Nanobody variants against a bacterial DUF3223 domain-containing protein

Target, the DUF3223 domain-containing protein: MVKKPITIGPHHFSKKGDAATFLKTMLHKYDVGDKVSAGDAAVLLAALALHPDAAAKMGAGITHFSVRSADFGSKCFWVNRIDGSTEKFSYKACIRG

Starting nanobody (VHH): QLQLVESGGGLVQPGGSLRLSCEASGFTFSSYQMGWYRQAPGKQRELVAFIFPGGKTVYADSVKGRFTISRDNAKNTVYLQMNSLRPEDTAIYYCAKYDASPSSSSGNNTYYWGKGTPVTVSS

Predicted complex (target, then binder):
Amino acid sequence: MVKKPITIGPHHFSKKGDAATFLKTMLHKYDVGDKVSAGDAAVLLAALALHPDAAAKMGAGITHFSVRSADFGSKCFWVNRIDGSTEKFSYKACIRG
Amino acid sequence: QLQLVESGGGLVQPGGSLRLSCEASGFTFSSYQMGWYRQAPGKQRELVAFIFPGGKTVYADSVKGRFTISRDNAKNTVYLQMNSLRPEDTAIYYCAKYDASPSSSSGNNTYYWGKGTPVTVSS
Repeated sequence: MVKKPITIGPHHFSKKGDAATFLKTMLHKYDVGDKVSAGDAAVLLAALALHPDAAAKMGAGITHFSVRSADFGSKCFWVNRIDGSTEKFSYKACIRG
Repeated sequence: QLQLVESGGGLVQPGGSLRLSCEASGFTFSSYQMGWYRQAPGKQRELVAFIFPGGKTVYADSVKGRFTISRDNAKNTVYLQMNSLRPEDTAIYYCAKYDASPSSSSGNNTYYWGKGTPVTVSS
């Protein structure tokens, strides 16, 4: 299979698997209920830009990212918007295109 | 002092084109994500197009293939080329700077907005 490079903000990866590991490691720095740091939020917005539904996820504008519970006790990133709405997003979907 | 100044709006017939410009000052323009949002009367503000420092772009589905966002870092300017305009594109268009700074008391990121430039698409 041809390896496809991917760029997320200032981070350049020679293959998508490395980007997935990077975002997984980022997620696991946080506990459920945490607000994502400003530095990581900038990276997450860049990753979100690669999501198939990026514009819908951004909506009226993102104020911050958070980490919440997902199925079976796992963790997931969530967008939090200017209008008070929230929505989870999969960092894996951001990488697959 | 941070400023975002939009221009290029106006009245145009359906199928027409307009080019919006946003001149930015008071910050290191090349380092920030920039975008265009729009708000029609009675509707929520919505993303139109967004551009990252590295040139990656995001478009609302409703404008894909018709609108193009671009930036000129030497001129501190972001553009929105709007082609094949429809009446549904009628709105006030706002230039936006996304700031991921933790300086707010809540730790939330902010958007700095221009005054907006009105676009009316009507026969």

The site combines a largely nonpolar helical surface, including target A42, L45, A46, A49, L50, A55 and M58, with a loop and strand running from G59 to F65. Target K35 and I82 lie in nearby loops. Residues are numbered sequentially along each chain, not by an antibody scheme.

All structures and binding changes here are computed predictions, not measurements. Each variant makes substitutions in the binder and is compared with the running best, initially the starting nanobody.

Should I expect F52W with A100Y to boost binding? F52 in CDR2 rests on target L45, A46 and A49, and A100 in CDR3 on target A42.

Prediction: No, expect little change, so neither is kept. W52 contacts target L45 and A49 and hydrogen-bonds to the L45 backbone, while Y100 stays on target A42. Binder S106 loses its backbone hydrogen bond to target K35. There appears to be room for both larger rings.

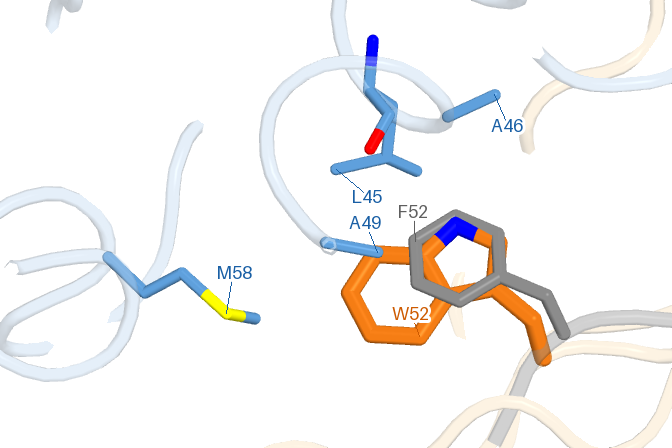
F52W, with the old side chain in gray, the new in orange, and target L45, A46, A49 and M58 in blue. Each close-up shows one of several predicted models, with close polar atoms joined by dashes; a bond that most other predictions lack is treated as absent in the text.

Could Y111L boost affinity for the target? Y111 in CDR3 lies against target G61, I62 and I82 and hydrogen-bonds to the I62 backbone.

Prediction: No, it likely reduces binding, and Y111 stays. The leucine cannot be placed reliably, so its contacts are unknown. Losing the broad ring and its hydroxyl is a plausible cause.

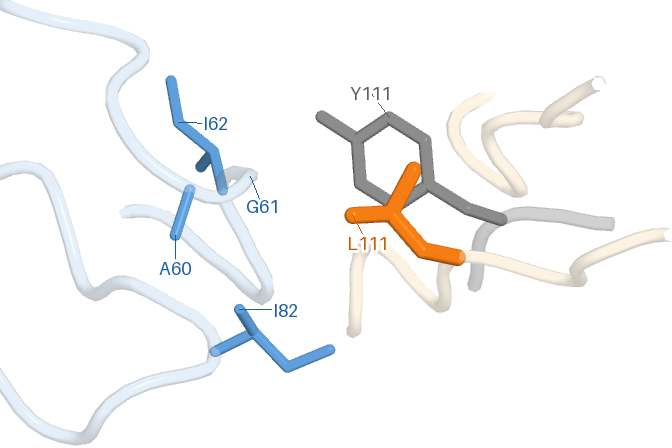
Y111L near target A60, G61, I62 and I82.

Does K56R with N109I raise, lower or preserve binding? K56 in CDR2 contacts target A49 and L50, and N109 in CDR3 pairs backbone to backbone with target T63.

Prediction: It raises predicted binding, and this variant becomes the running best. R56 contacts target L50. I109 keeps the backbone bond and adds packing against target I62 and T63, while binder Y98 comes off target L45. A nonpolar side chain probably suits the surface around target I62, though neither substitution is tested alone.

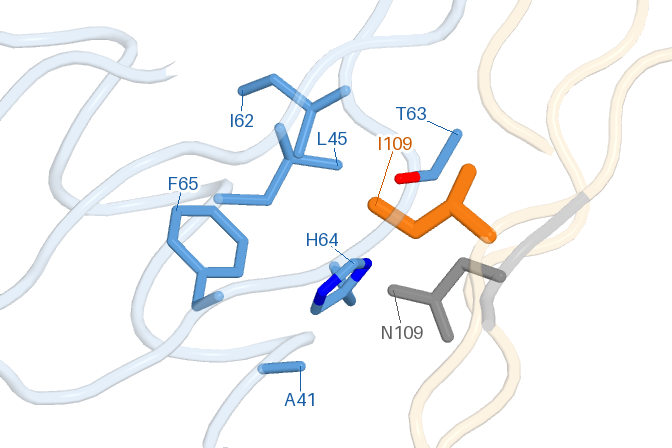
N109I among target A41, L45, I62, T63, H64 and F65.

Statement: Q33N with Y59L would impair recognition of the target. True? Q33 in CDR1 only grazes target L45, as Y59 in CDR2 does target A55.

Prediction: Not true; recognition is expected to improve, and both join the running best. N33 and L59 graze the same residues as before, so the contacts do not explain the gain.

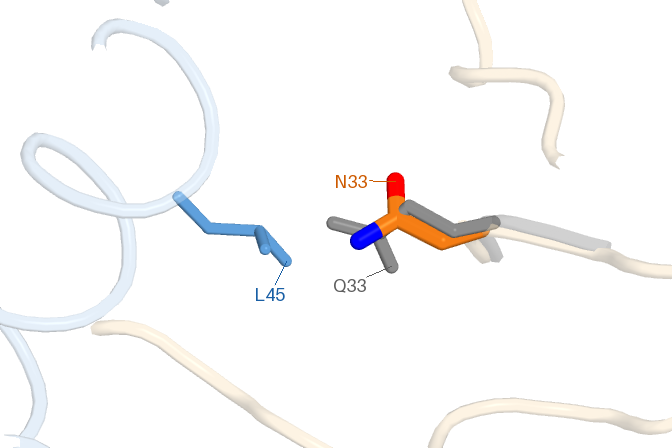
Q33N beside target L45.

Should I expect R56I to boost binding? R56 leans on target L50.

Prediction: No, expect a decline, so R56 stays. I56 loses that contact and only brushes target A49. A short, branched side chain may lack the necessary reach, at least in this version of CDR2.

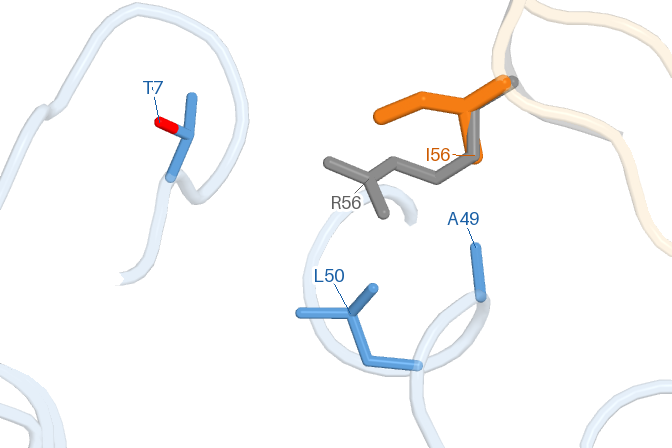
R56I near target T7, A49 and L50.

Could F52V strengthen the binder's hold? The F52 ring covers target L45, A46 and A49.

Prediction: No, modelled binding weakens, and F52 stays. V52 scarcely reaches target A49, although binder F50 now settles against it. Valine is probably too small to cover this alanine-rich helix face.

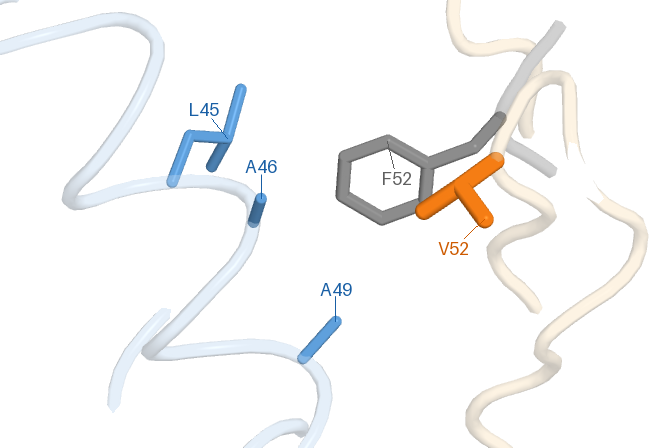
F52V beside target L45, A46 and A49.

Does V58N with S106N raise, lower or preserve binding? V58 in CDR2 sits against target A49, A54 and A55, while S106 in CDR3 now only skims target K35.

Prediction: It lowers predicted binding, and both are dropped. N58 makes only glancing contacts, and N106 forms a backbone hydrogen bond to target K35. Binder F52 loses target L45, while binder Y98, A100 and I109 gain target M58, A42 and L45, respectively. A polar amide on a nonpolar patch may be the cost, but the two effects are not separated.

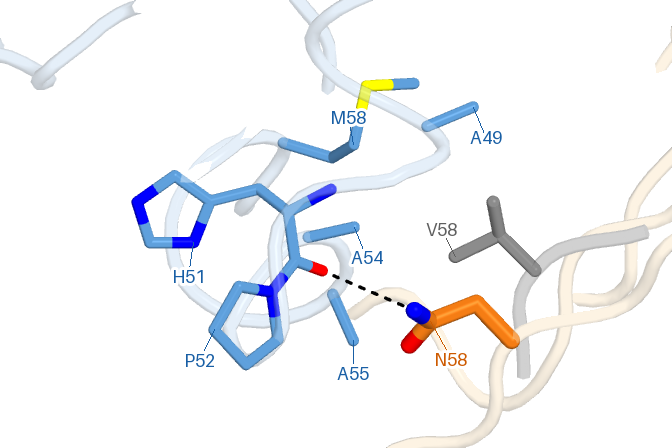
V58N among target A49, H51, P52, A54, A55 and M58.

Statement: Y98V would impair recognition of the target. True? Y98 in CDR3 makes only marginal contact with target M58.

Prediction: Not true; recognition is expected to improve greatly, and Y98V enters the running best. V98 has no lasting target contact, so direct interactions do not explain this. Removing a bulky ring may let neighbouring residues fit better.

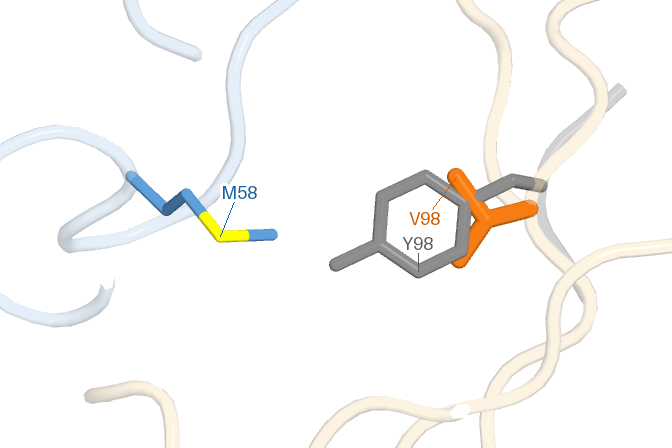
Y98V near target M58.

Should I expect F52L to boost binding? F52 still spans target L45, A46 and A49.

Prediction: No, expect a decline, so the running best stands. L52 keeps target A46 and A49, while binder F50 takes up target L45. Binder V58 loses target M58, and binder A100 replaces P102 on target A42. Nonpolar character alone seems insufficient at position 52, where a flat ring may fit better.

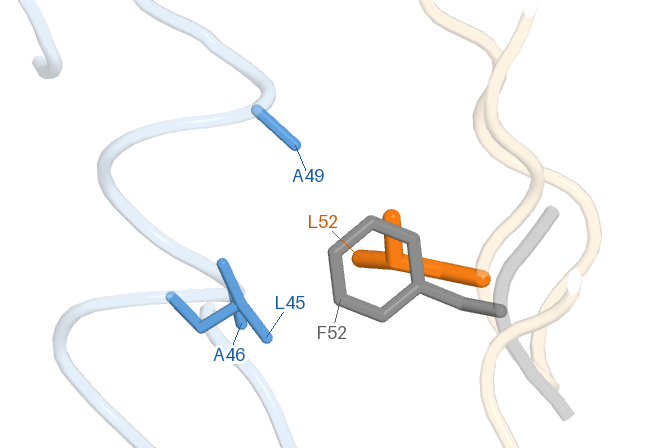
F52L beside target L45, A46 and A49.

Could N108Q with I109Y boost affinity? In CDR3, N108 hydrogen-bonds to target K35, and I109 contacts target I62 and T63, pairing with the T63 backbone.

Prediction: No, binding likely stays level, and neither is kept. Q108 trades its hydrogen bond for contact with target T63, and binder S106 also loses its bond to target K35. Y109 retains the old contacts, reaches target L45 and hydrogen-bonds to the target A41 backbone. Gains and losses may cancel.

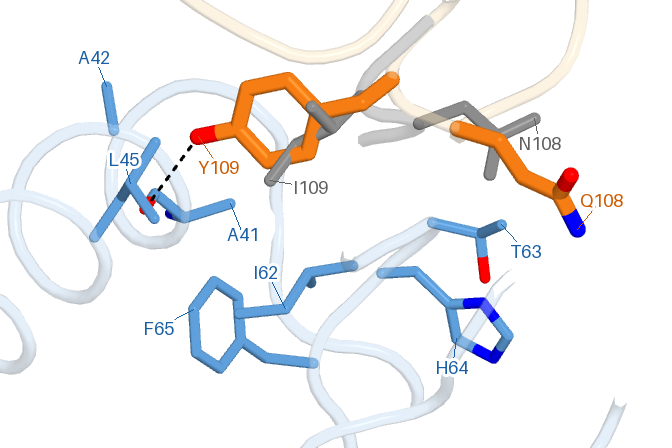
I109Y and N108Q among target A41, L45, I62, T63, H64 and F65.

Does I109F with T110F raise, lower or preserve binding? I109 lies on target I62 and T63, while its CDR3 neighbour T110 has no consistent target contact.

Prediction: It preserves predicted binding, and the running best is unchanged. F109 keeps the packing and backbone bond and adds target A41, L45 and F65, while F110 finds no steady partner. Extra contacts evidently need not improve a design.

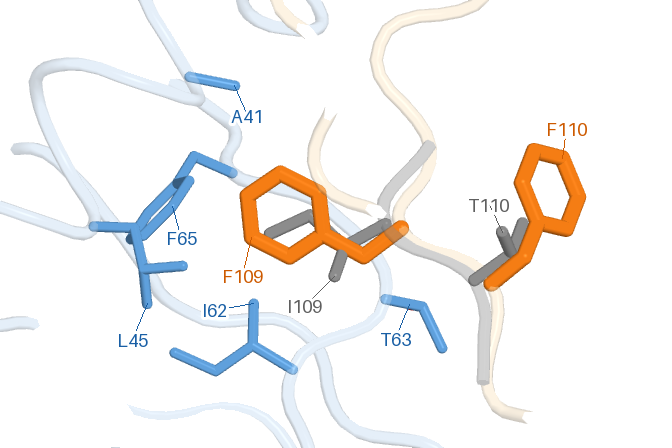
I109F and T110F with target A41, L45, I62, T63 and F65.

Statement: P102D would impair recognition of the target. True? P102 in CDR3 rests on target A42.

Prediction: Not true; recognition is expected to stay steady, and P102 remains. D102 only brushes target A38, suggesting that the proline's contact contributes little.

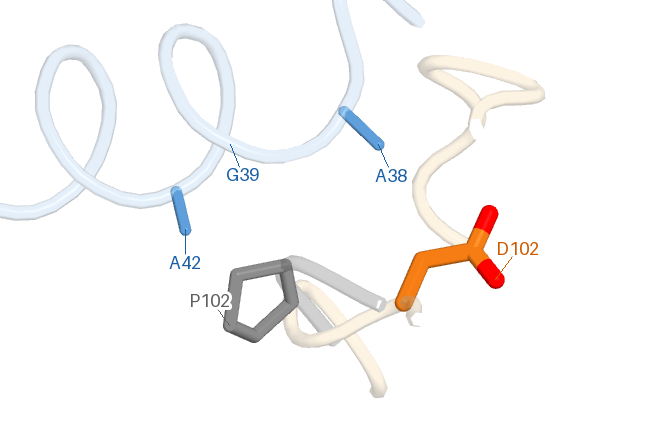
P102D near target A38, G39 and A42.

Should I expect G107A to boost binding? G107 in CDR3 lightly touches target K35 through A38, along with A41, T63 and H64.

Prediction: No, expect no real change, so G107 stays. A107 fits against target S37 and A38. The added methyl group seems to be accommodated without net benefit.

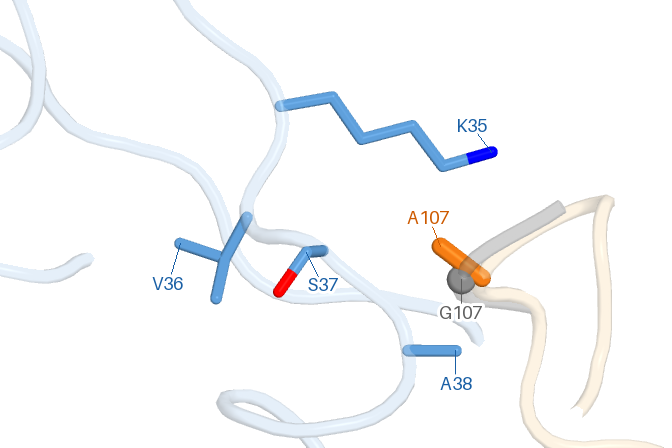
G107A beside target K35, V36, S37 and A38.

Could F52G with P102A tighten binding? F52 covers target L45, A46 and A49, and P102 contacts target A42.

Prediction: No, binding likely falls, and both are dropped. G52 has no stable target contact, and A102 grazes target A38 and G39. Binder F50 and A100 pick up target L45 and A42, but binder L47 loses its backbone bond to target G59, and binder V58 loses target M58. Given the other variants at these positions, the missing ring is the likelier cause.

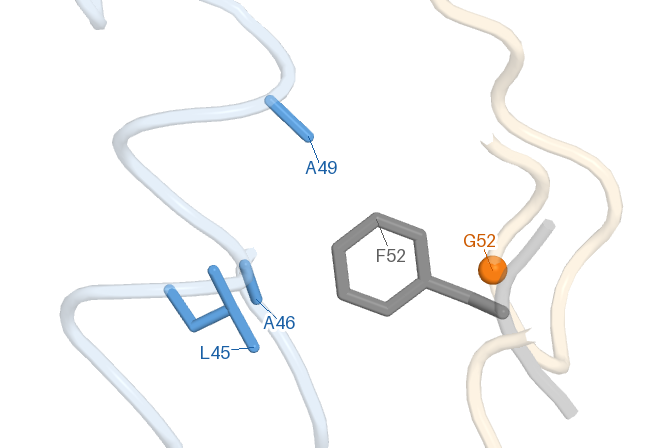
F52G beside target L45, A46 and A49.

Does S106I with Y111V raise, lower or preserve binding? S106 makes a backbone hydrogen bond to target K35. Y111 contacts target G61, I62 and I82 and bonds to the I62 backbone.

Prediction: It lowers predicted binding sharply, and neither is kept. I106 retains the backbone bond, but V111 holds only target I82. Binder V58 and P102 also lose target M58 and A42. The decline with Y111L points to the lost tyrosine, although S106I may contribute.

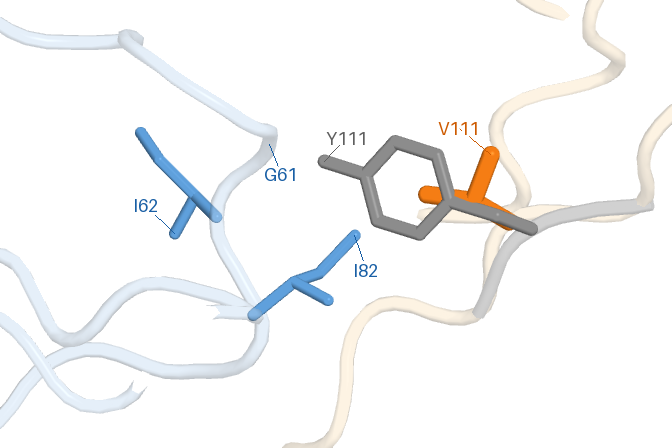
Y111V near target G61, I62 and I82.

Statement: G54N with R56V would impair recognition of the target. True? G54 in CDR2 has no regular target contact, while R56 touches target L50 and now hydrogen-bonds to the target T7 backbone.

Prediction: Not true; recognition is expected to hold steady, and the running best stands. N54 gains no steady contact, and V56 only skims target A49. Binder D61 is no longer close to target D53, so reduced repulsion may offset the lost arginine contacts. That could explain the difference from R56I, but G54N and Y98V also distinguish the two variants.

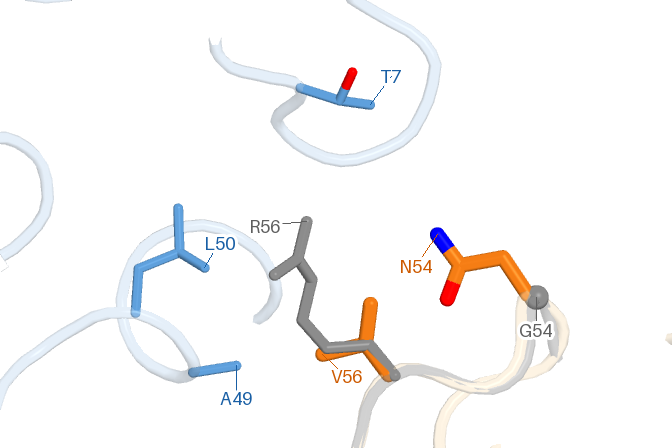
R56V and G54N with target T7, A49 and L50.

The best design overall carries Q33N, K56R, Y59L, Y98V and N109I. It ranks far above the start, and its interface is predicted with confidence.

Final nanobody: QLQLVESGGGLVQPGGSLRLSCEASGFTFSSYNMGWYRQAPGKQRELVAFIFPGGRTVLADSVKGRFTISRDNAKNTVYLQMNSLRPEDTAIYYCAKVDASPSSSSGNITYYWGKGTPVTVSS

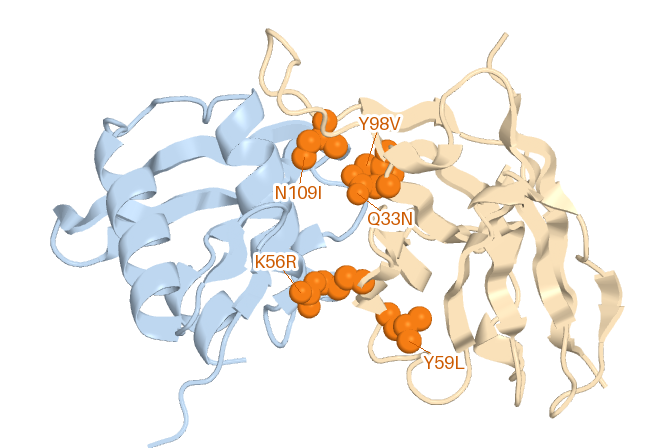
The whole final complex, with the target in pale blue, the binder in pale orange and side chains that differ from the start as orange spheres.

The predictions favor two aromatic anchors on the binder: phenylalanine at 52 across target L45, A46 and A49, and tyrosine at 111 against target G61, I62 and I82, with a hydrogen bond to the I62 backbone. Nonpolar binder L47, F50 and V58 cover the patch around target M58. Binder position 109 pairs with the target T63 backbone and adds packing through isoleucine, and variants with aromatic rings there do about as well.

The predictions also favor valine over tyrosine at binder position 98, the largest gain, and N33 with L59 as a pair, although direct contacts explain neither. Arginine at 56 is preferred to isoleucine but does not appear indispensable. The changes to avoid are smaller, nonaromatic side chains at 52 or 111 and, less certainly, a polar residue at 58.